Biochemist: The target is a DUF4214 domain-containing protein from Klebsiella, and its site poses a mixed problem. Helices present greasy L10, L14, L44, A45 and A48 alongside aromatic Y9, but K6, H13, E49 and N52 sit among them and want polar partners. A loop adds Y76, T77 and P78. A binder must cover the grease without stranding the polar groups.
Target: MRYDIKEKYLKIHLIKTTYKTLLGRPADSDGLKNYLNAIANKSLAESAELLNSSLMHSDEFIAFTKSRMSSDKFSYTPQALRKVRTSS
Starting binder: SEIIEYIERLFRRAEKLQNKTLELILRSFYNALNSIGEDPEEYGEELVEEAKEIVVEELEKIEEKIKELEAQ

In silico complex, binder last:
């Protein structure tokens, strides 16, 4: 089955925005490449589910939330975990 | 944008169901479409329109799942 260019385009943006949403940074080239390979044969919904689950369980995500909780100046729960972006 | 409004309507229905998996999927679709809109020159308008078609097909499947859950 041929790789669908328009589907790859969507998956690239899915990866980029999930990195930004969960980790607060752009996806690096290795992360983008590795996730594109991991989701190549998955639906968009399956890809979104995999990306969110994988990044939320990553050491970086866990360290990010712990770092913000343990900071003397920032002892509050990280905002990224508490808020859902809703626009209309 | 009609697609964005559709995502928002489905997102509100997923919230009422307290279905976090569907909420995360819909939020990811929303963010990906907005990301494409911020950088249209990289991929061209034709690819953007084709990407929208793919998302609509996925949204229709998600809506069918939501209807099943609402009927329970």

Structural biologist: The binder has three helices, and helices 2 and 3 do most of the contacting. Bear in mind that every structure and every verdict here is a prediction model's opinion of the interface; nothing has been measured at the bench.

Biochemist: Start in helix 2 with N31S plus I36V. Does the N31S/I36V variant retain less predicted affinity for the target than the starting design?

Structural biologist: Yes, it is predicted to retain less, so the start remains the current lead. N31 packs on the target's T17 and hydrogen-bonds to its T21; S31 keeps only the packing. I36 touches target Y9, L10 and H13, and V36 loses L10. Both new side chains are smaller, which probably explains the shorter reach.

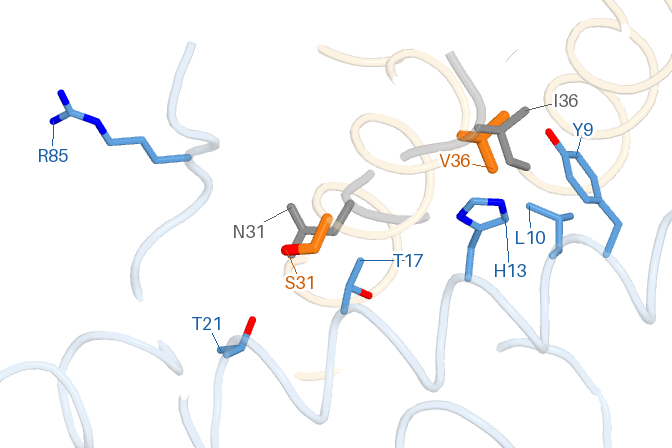
Close-up of I36V and N31S, with target residues Y9, L10, H13, T17, T21 and R85; old side chains are gray, new ones orange and the target's blue. These views use one predicted model apiece and draw its polar contacts as dashes; the discussion ignores those that don't recur across predictions.

Biochemist: Next, S28F in helix 2, Y43S in the loop and V55Y in helix 3. Does this trio improve predicted binding, or is it a liability?

Structural biologist: It's a severe liability by prediction, and the lead stands. S28 hydrogen-bonds to the target's N52, Y43 packs on Y9 and H13, and V55 packs on L10. The variant's own pose is too uncertain to read. One plausible problem is that phenylalanine can't replace serine's hydrogen bond to N52.

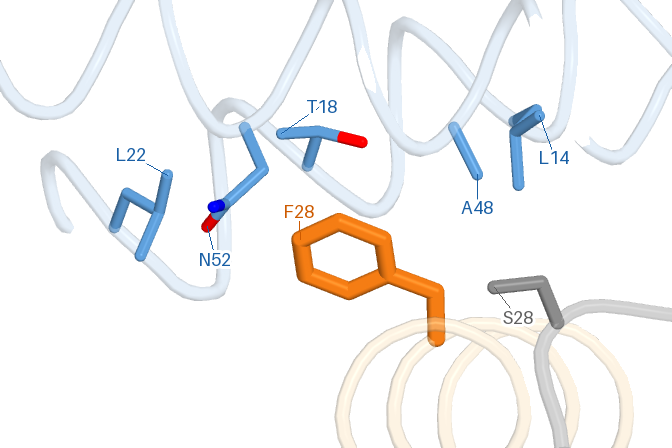
Close-up of S28F, with target residues L14, T18, L22, A48 and N52.

Biochemist: Now A32V and I36M, both in helix 2. Is predicted binding lost with this pair?

Structural biologist: No, it's gained in the prediction, and both mutations carry forward into a new lead. V32 still packs on target H13 and L14, and M36 still meets Y9, L10 and H13. With the contact partners unchanged, the list doesn't explain the gain. Perhaps valine, being larger than alanine, covers more nonpolar surface.

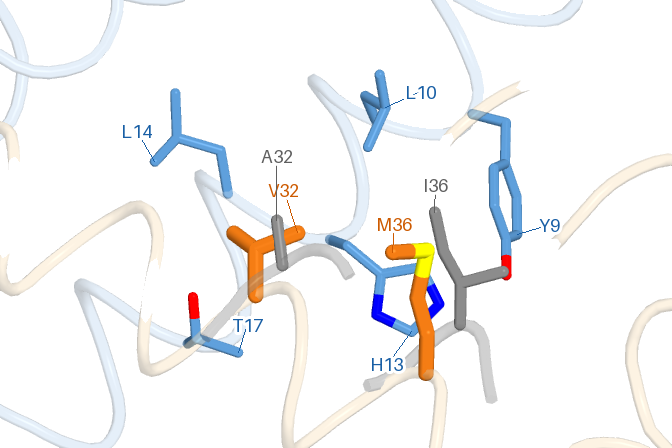
Close-up of A32V and I36M, with target residues Y9, L10, H13, L14 and T17.

Biochemist: On that lead, S28D in helix 2 and L47F in helix 3. Does the S28D/L47F variant leave predicted binding intact?

Structural biologist: Yes, essentially untouched by prediction, so the lead isn't replaced. D28 keeps the hydrogen bond to the target's N52 and adds packing on L14 and A48. F47 keeps K6 and Y9 and adds L10. But the pose shifts: V32 gains T17, while M36 loses Y9 and L10, and A51 loses Y9. The gains and losses may simply offset each other.

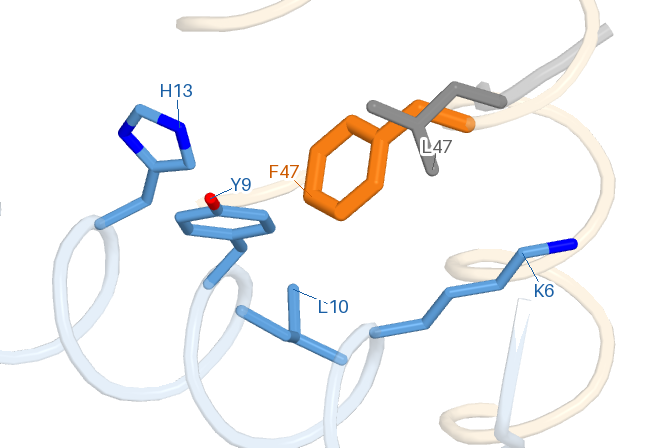
Close-up of L47F, with target residues K6, Y9, L10 and H13.

Biochemist: Consider E8I in helix 1, with F29V and N31T in helix 2. Does this variant retain less predicted affinity than the current lead?

Structural biologist: Yes, far less is predicted, and the lead holds. E8 only grazes the target's A80, whereas I8 packs on L81. F29 covers L44 and A45, but V29 scarcely reaches L44. T31 keeps T17 and loses the hydrogen bond to T21. Valine's smaller size likely leaves the L44 patch poorly covered.

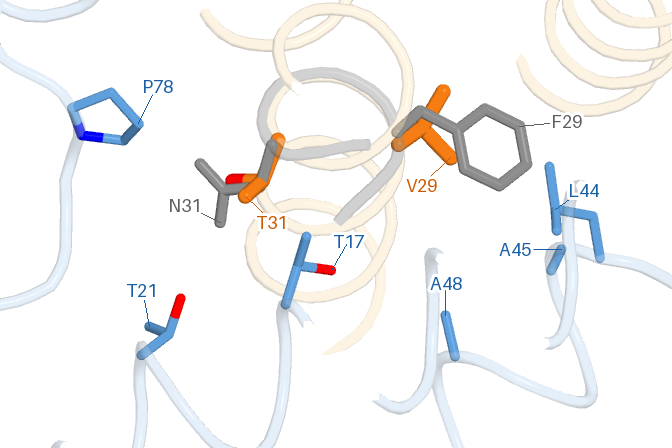
Close-up of N31T and F29V, with target residues T17, T21, L44, A45, A48 and P78.

Biochemist: What about F29W in helix 2, with V48A and E58K in helix 3? Does the trio improve predicted binding, or is it a liability?

Structural biologist: A liability, and a large one in the prediction; the lead is unchanged. F29 packs on target L44 and A45, V48 skims Y9, and E58 packs on L44 while its side chain hydrogen-bonds to A45's backbone. No reliable model shows what replaces them. E58K reverses the charge there, which may cost that interaction.

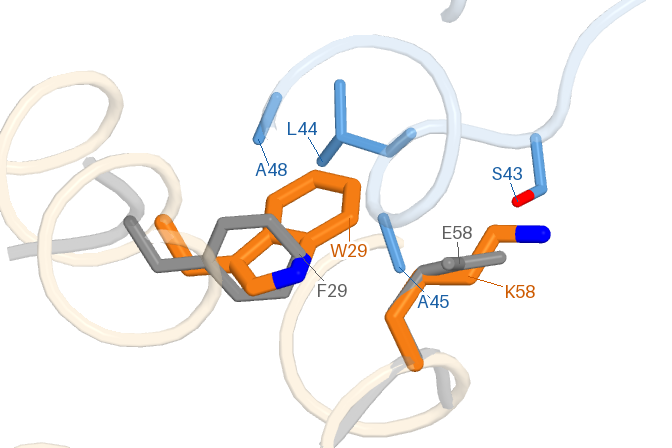
Close-up of F29W and E58K, laid onto the earlier design's pose, with target residues S43, L44, A45 and A48.

Biochemist: Then S35L in helix 2, plus V48W and A51Y in helix 3. Is predicted binding lost with these?

Structural biologist: Yes, it declines sharply in the prediction, leaving the lead in place. S35 packs on the target's H13 and hydrogen-bonds to it; V48 lightly touches Y9; A51 packs on Y9 and L10. The variant's arrangement can't be trusted in detail. Leucine has no side-chain polar group to satisfy H13, a likely part of the trouble.

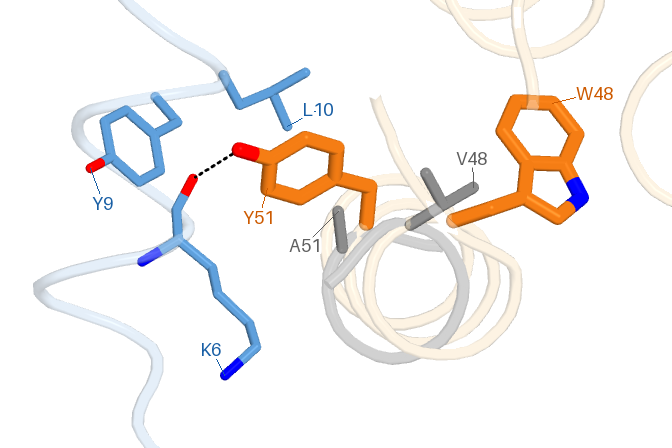
Close-up of A51Y and V48W, with target residues K6, Y9 and L10.

Biochemist: Keep S35L, but pair it with E23D and M36I, all in helix 2. Does that variant leave predicted binding intact?

Structural biologist: No, it's predicted to impair binding badly, and the lead survives. E23 has no steady target contact. S35 holds the target's H13, and M36 spans Y9, L10 and H13. Again the new pose is unclear. The loss of S35's hydrogen bond is a reasonable suspect, though the mutations aren't separated.

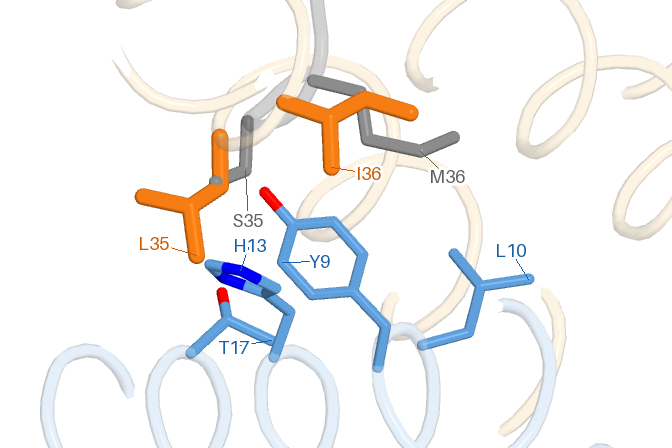
Close-up of M36I and S35L, with target residues Y9, L10, H13 and T17.

Biochemist: Moving toward the target's loop: E8H in helix 1, with R27T and Y30L in helix 2. Does this variant retain less predicted affinity than the current lead?

Structural biologist: No, it's predicted to hold more, and all three mutations join the lead. Yet the contacts don't explain it. E8 merely brushes target A80, R27 packs on L81, and Y30 packs on P78, A80 and L81; H8, T27 and L30 show no steady contacts in their place.

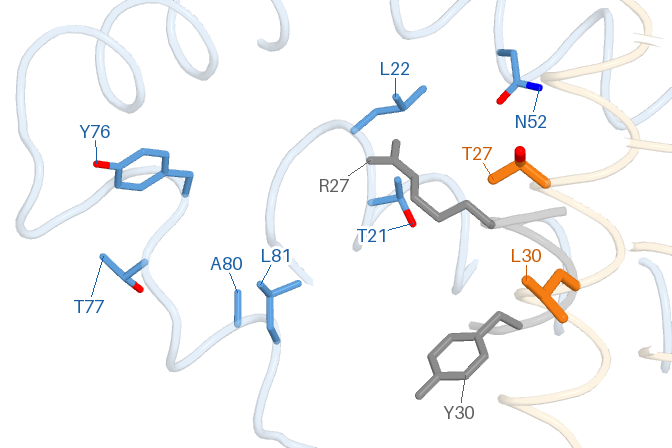
Close-up of R27T and Y30L, with target residues T21, L22, N52, Y76, T77, A80 and L81.

Biochemist: From there, T21Y and F29N in helix 2, with Y43I in the loop. Does the trio improve predicted binding, or is it a liability?

Structural biologist: It's a heavy liability on prediction, so the lead remains. T21 packs on the target's E49, F29 on L44 and A45, and Y43 on Y9. The model gives no dependable replacement contacts. Polar asparagine is probably a poor match for the nonpolar L44 and A45 surface.

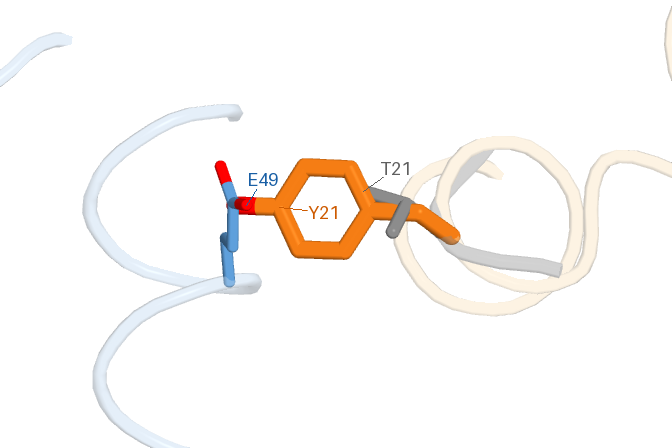
Close-up of T21Y, laid onto the earlier design's pose, with target residue E49.

Biochemist: And F29R with M36F in helix 2, plus Y43A in the loop? Is predicted binding lost?

Structural biologist: Yes, it falls steeply in the prediction, and the lead is kept. The same F29 and Y43 contacts are at stake, along with M36's packing on target Y9, L10 and H13. The variant's pose is too doubtful to interpret. A positive charge at position 29 likely sits badly against L44 and A45.

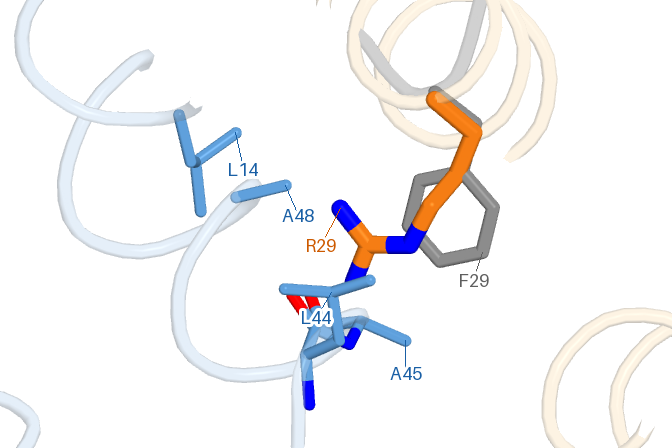
Close-up of F29R, laid onto the earlier design's pose, with target residues L14, L44, A45 and A48.

Biochemist: Try L24I in helix 2 with A51G and I54A in helix 3. Does this variant leave predicted binding intact?

Structural biologist: No, it's predicted to impair it severely; the lead stays. I24 packs on target N52, where L24 only grazed N52 and M56. G51 loses Y9 and just grazes L10; A54 loses K6 and also just grazes L10. H8 gains V84 and Y43 gains H13, evidently not enough. Trimming two helix 3 side chains probably uncovers nonpolar surface.

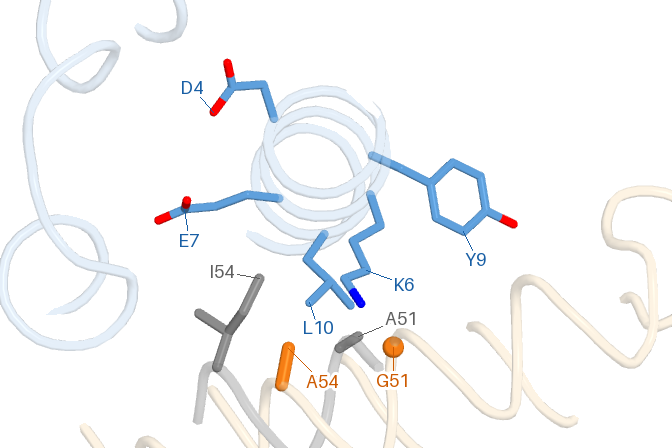
Close-up of I54A and A51G, with target residues D4, K6, E7, Y9 and L10.

Biochemist: Back to helix 2 for L24Q, F29L and M36V. Does this variant retain less predicted affinity than the current lead?

Structural biologist: Yes, less is predicted, though the drop isn't among the largest, and the lead stands. Q24 moves to the target's Y76, L29 only grazes L44 and loses A45, and V36 keeps Y9 and H13 but loses L10. Valine's shorter side chain may account for that last loss.

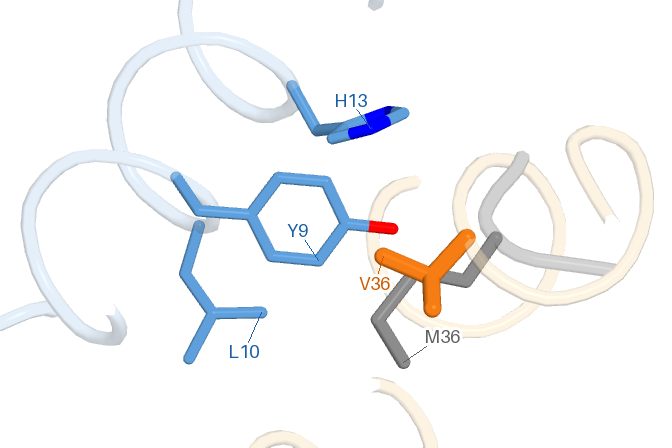
Close-up of M36V, with the old binder laid onto the new pose and target residues Y9, L10 and H13.

Biochemist: Another helix 2 trio: F29W, S35H and M36L. Does it improve predicted binding, or is it a liability?

Structural biologist: A serious liability, according to the prediction, and the lead is retained. W29 holds target L44 and gains L14 but loses A45. H35 loses the hydrogen bond to H13 and hardly contacts it, and L36 keeps only Y9. Elsewhere F11 gains T77, L24 gains M56 and Y76, and I25 loses A45. The weakened hold on H13 probably outweighs the new packing.

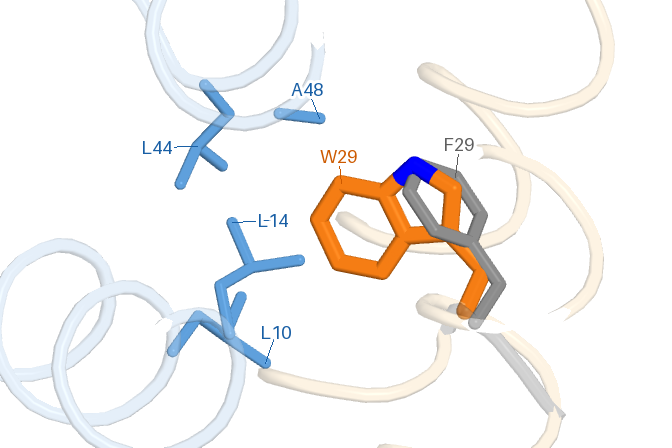
Close-up of F29W, with the old binder laid onto the new pose and target residues L10, L14, L44 and A48.

Biochemist: Now F29M in helix 2, Y43H in the loop and A51I in helix 3. Is predicted binding lost?

Structural biologist: Yes, a large decline is predicted, so the lead doesn't change. The contacts don't account for it. M29 keeps target L44 but loses A45; H43 keeps Y9 and adds a hydrogen bond to H13; I51 keeps Y9 and L10; and I54 gains Y3.

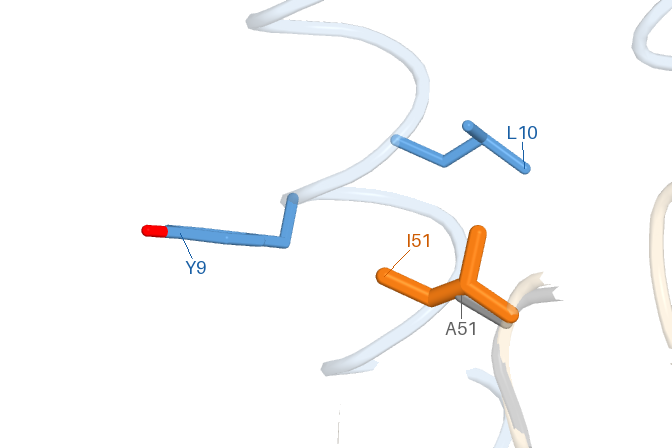
Close-up of A51I, with the old binder laid onto the new pose and target residues Y9 and L10.

Biochemist: Take L24R and F29L in helix 2 with A51M in helix 3. Does this variant leave predicted binding intact?

Structural biologist: Yes, and it's predicted to improve it; all three mutations enter the lead. R24 packs on target M56 and Y76 and hydrogen-bonds to Y76. L29 keeps L44 but loses A45. M51 keeps Y9 and L10 and adds K6. Elsewhere, Y43 hydrogen-bonds to H13, and E58 hydrogen-bonds to S43 and packs on A45. The longer side chains at 24 and 51 plausibly help, but the trio isn't separated.

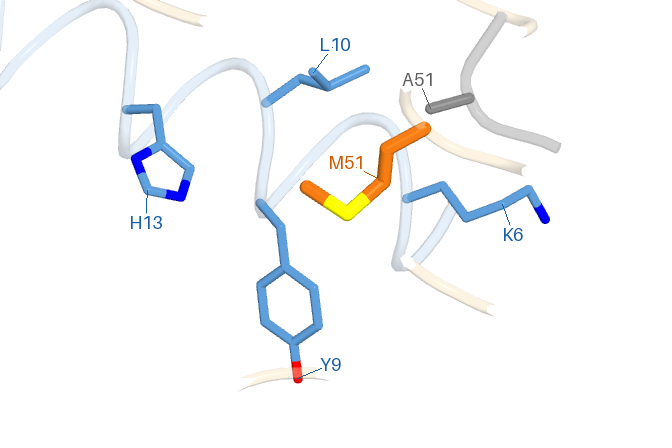
Close-up of A51M, with target residues K6, Y9, L10 and H13.

Biochemist: So which design is the overall best?

Structural biologist: This last lead, predicted to bind far better than the start. It carries E8H, L24R, R27T, F29L, Y30L, A32V, I36M and A51M.
Final binder: SEIIEYIHRLFRRAEKLQNKTLERILTSLLNVLNSMGEDPEEYGEELVEEMKEIVVEELEKIEEKIKELEAQ

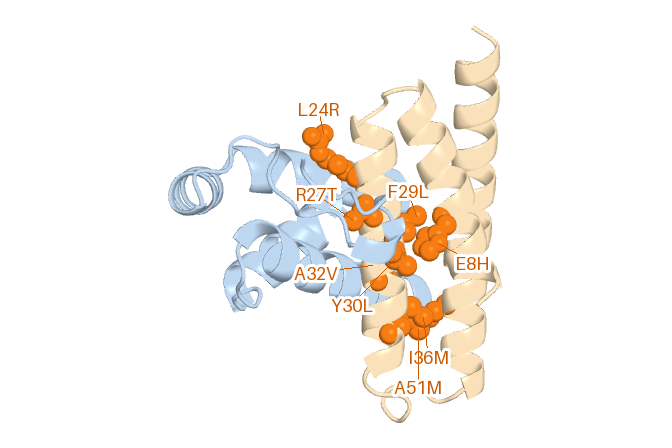
The whole final complex, with the target pale blue, the binder pale orange and the side chains that differ from the start as orange spheres.

Biochemist: What does this target want from a binder?

Structural biologist: The predictions favor a nonpolar core with polar contacts at set points. Binder position 29 faces L44: F and L both appear in leads, while variants with N, R, V, W or M there fare badly, always alongside other mutations. Position 36 favors methionine over the starting isoleucine, though that gain came with A32V; both valine variants lose L10. At 51, methionine appears in the best design, while G, I and Y appear only in failures. I54 also helps cover K6 and L10.

For polar contacts, keep S35 for H13, since every variant replacing it is predicted far worse. Keep N31 for T21 and E58 near S43 and A45. S28 suits N52, and aspartate seems tolerated. Y43 serves Y9 and H13, and no replacement tried there succeeds. Arginine at 24 can engage Y76. Avoid charge against L44, and avoid trimming the side chains that cover L10. Most of these mutations were tested in groups, so treat each as a lead to isolate, not a rule.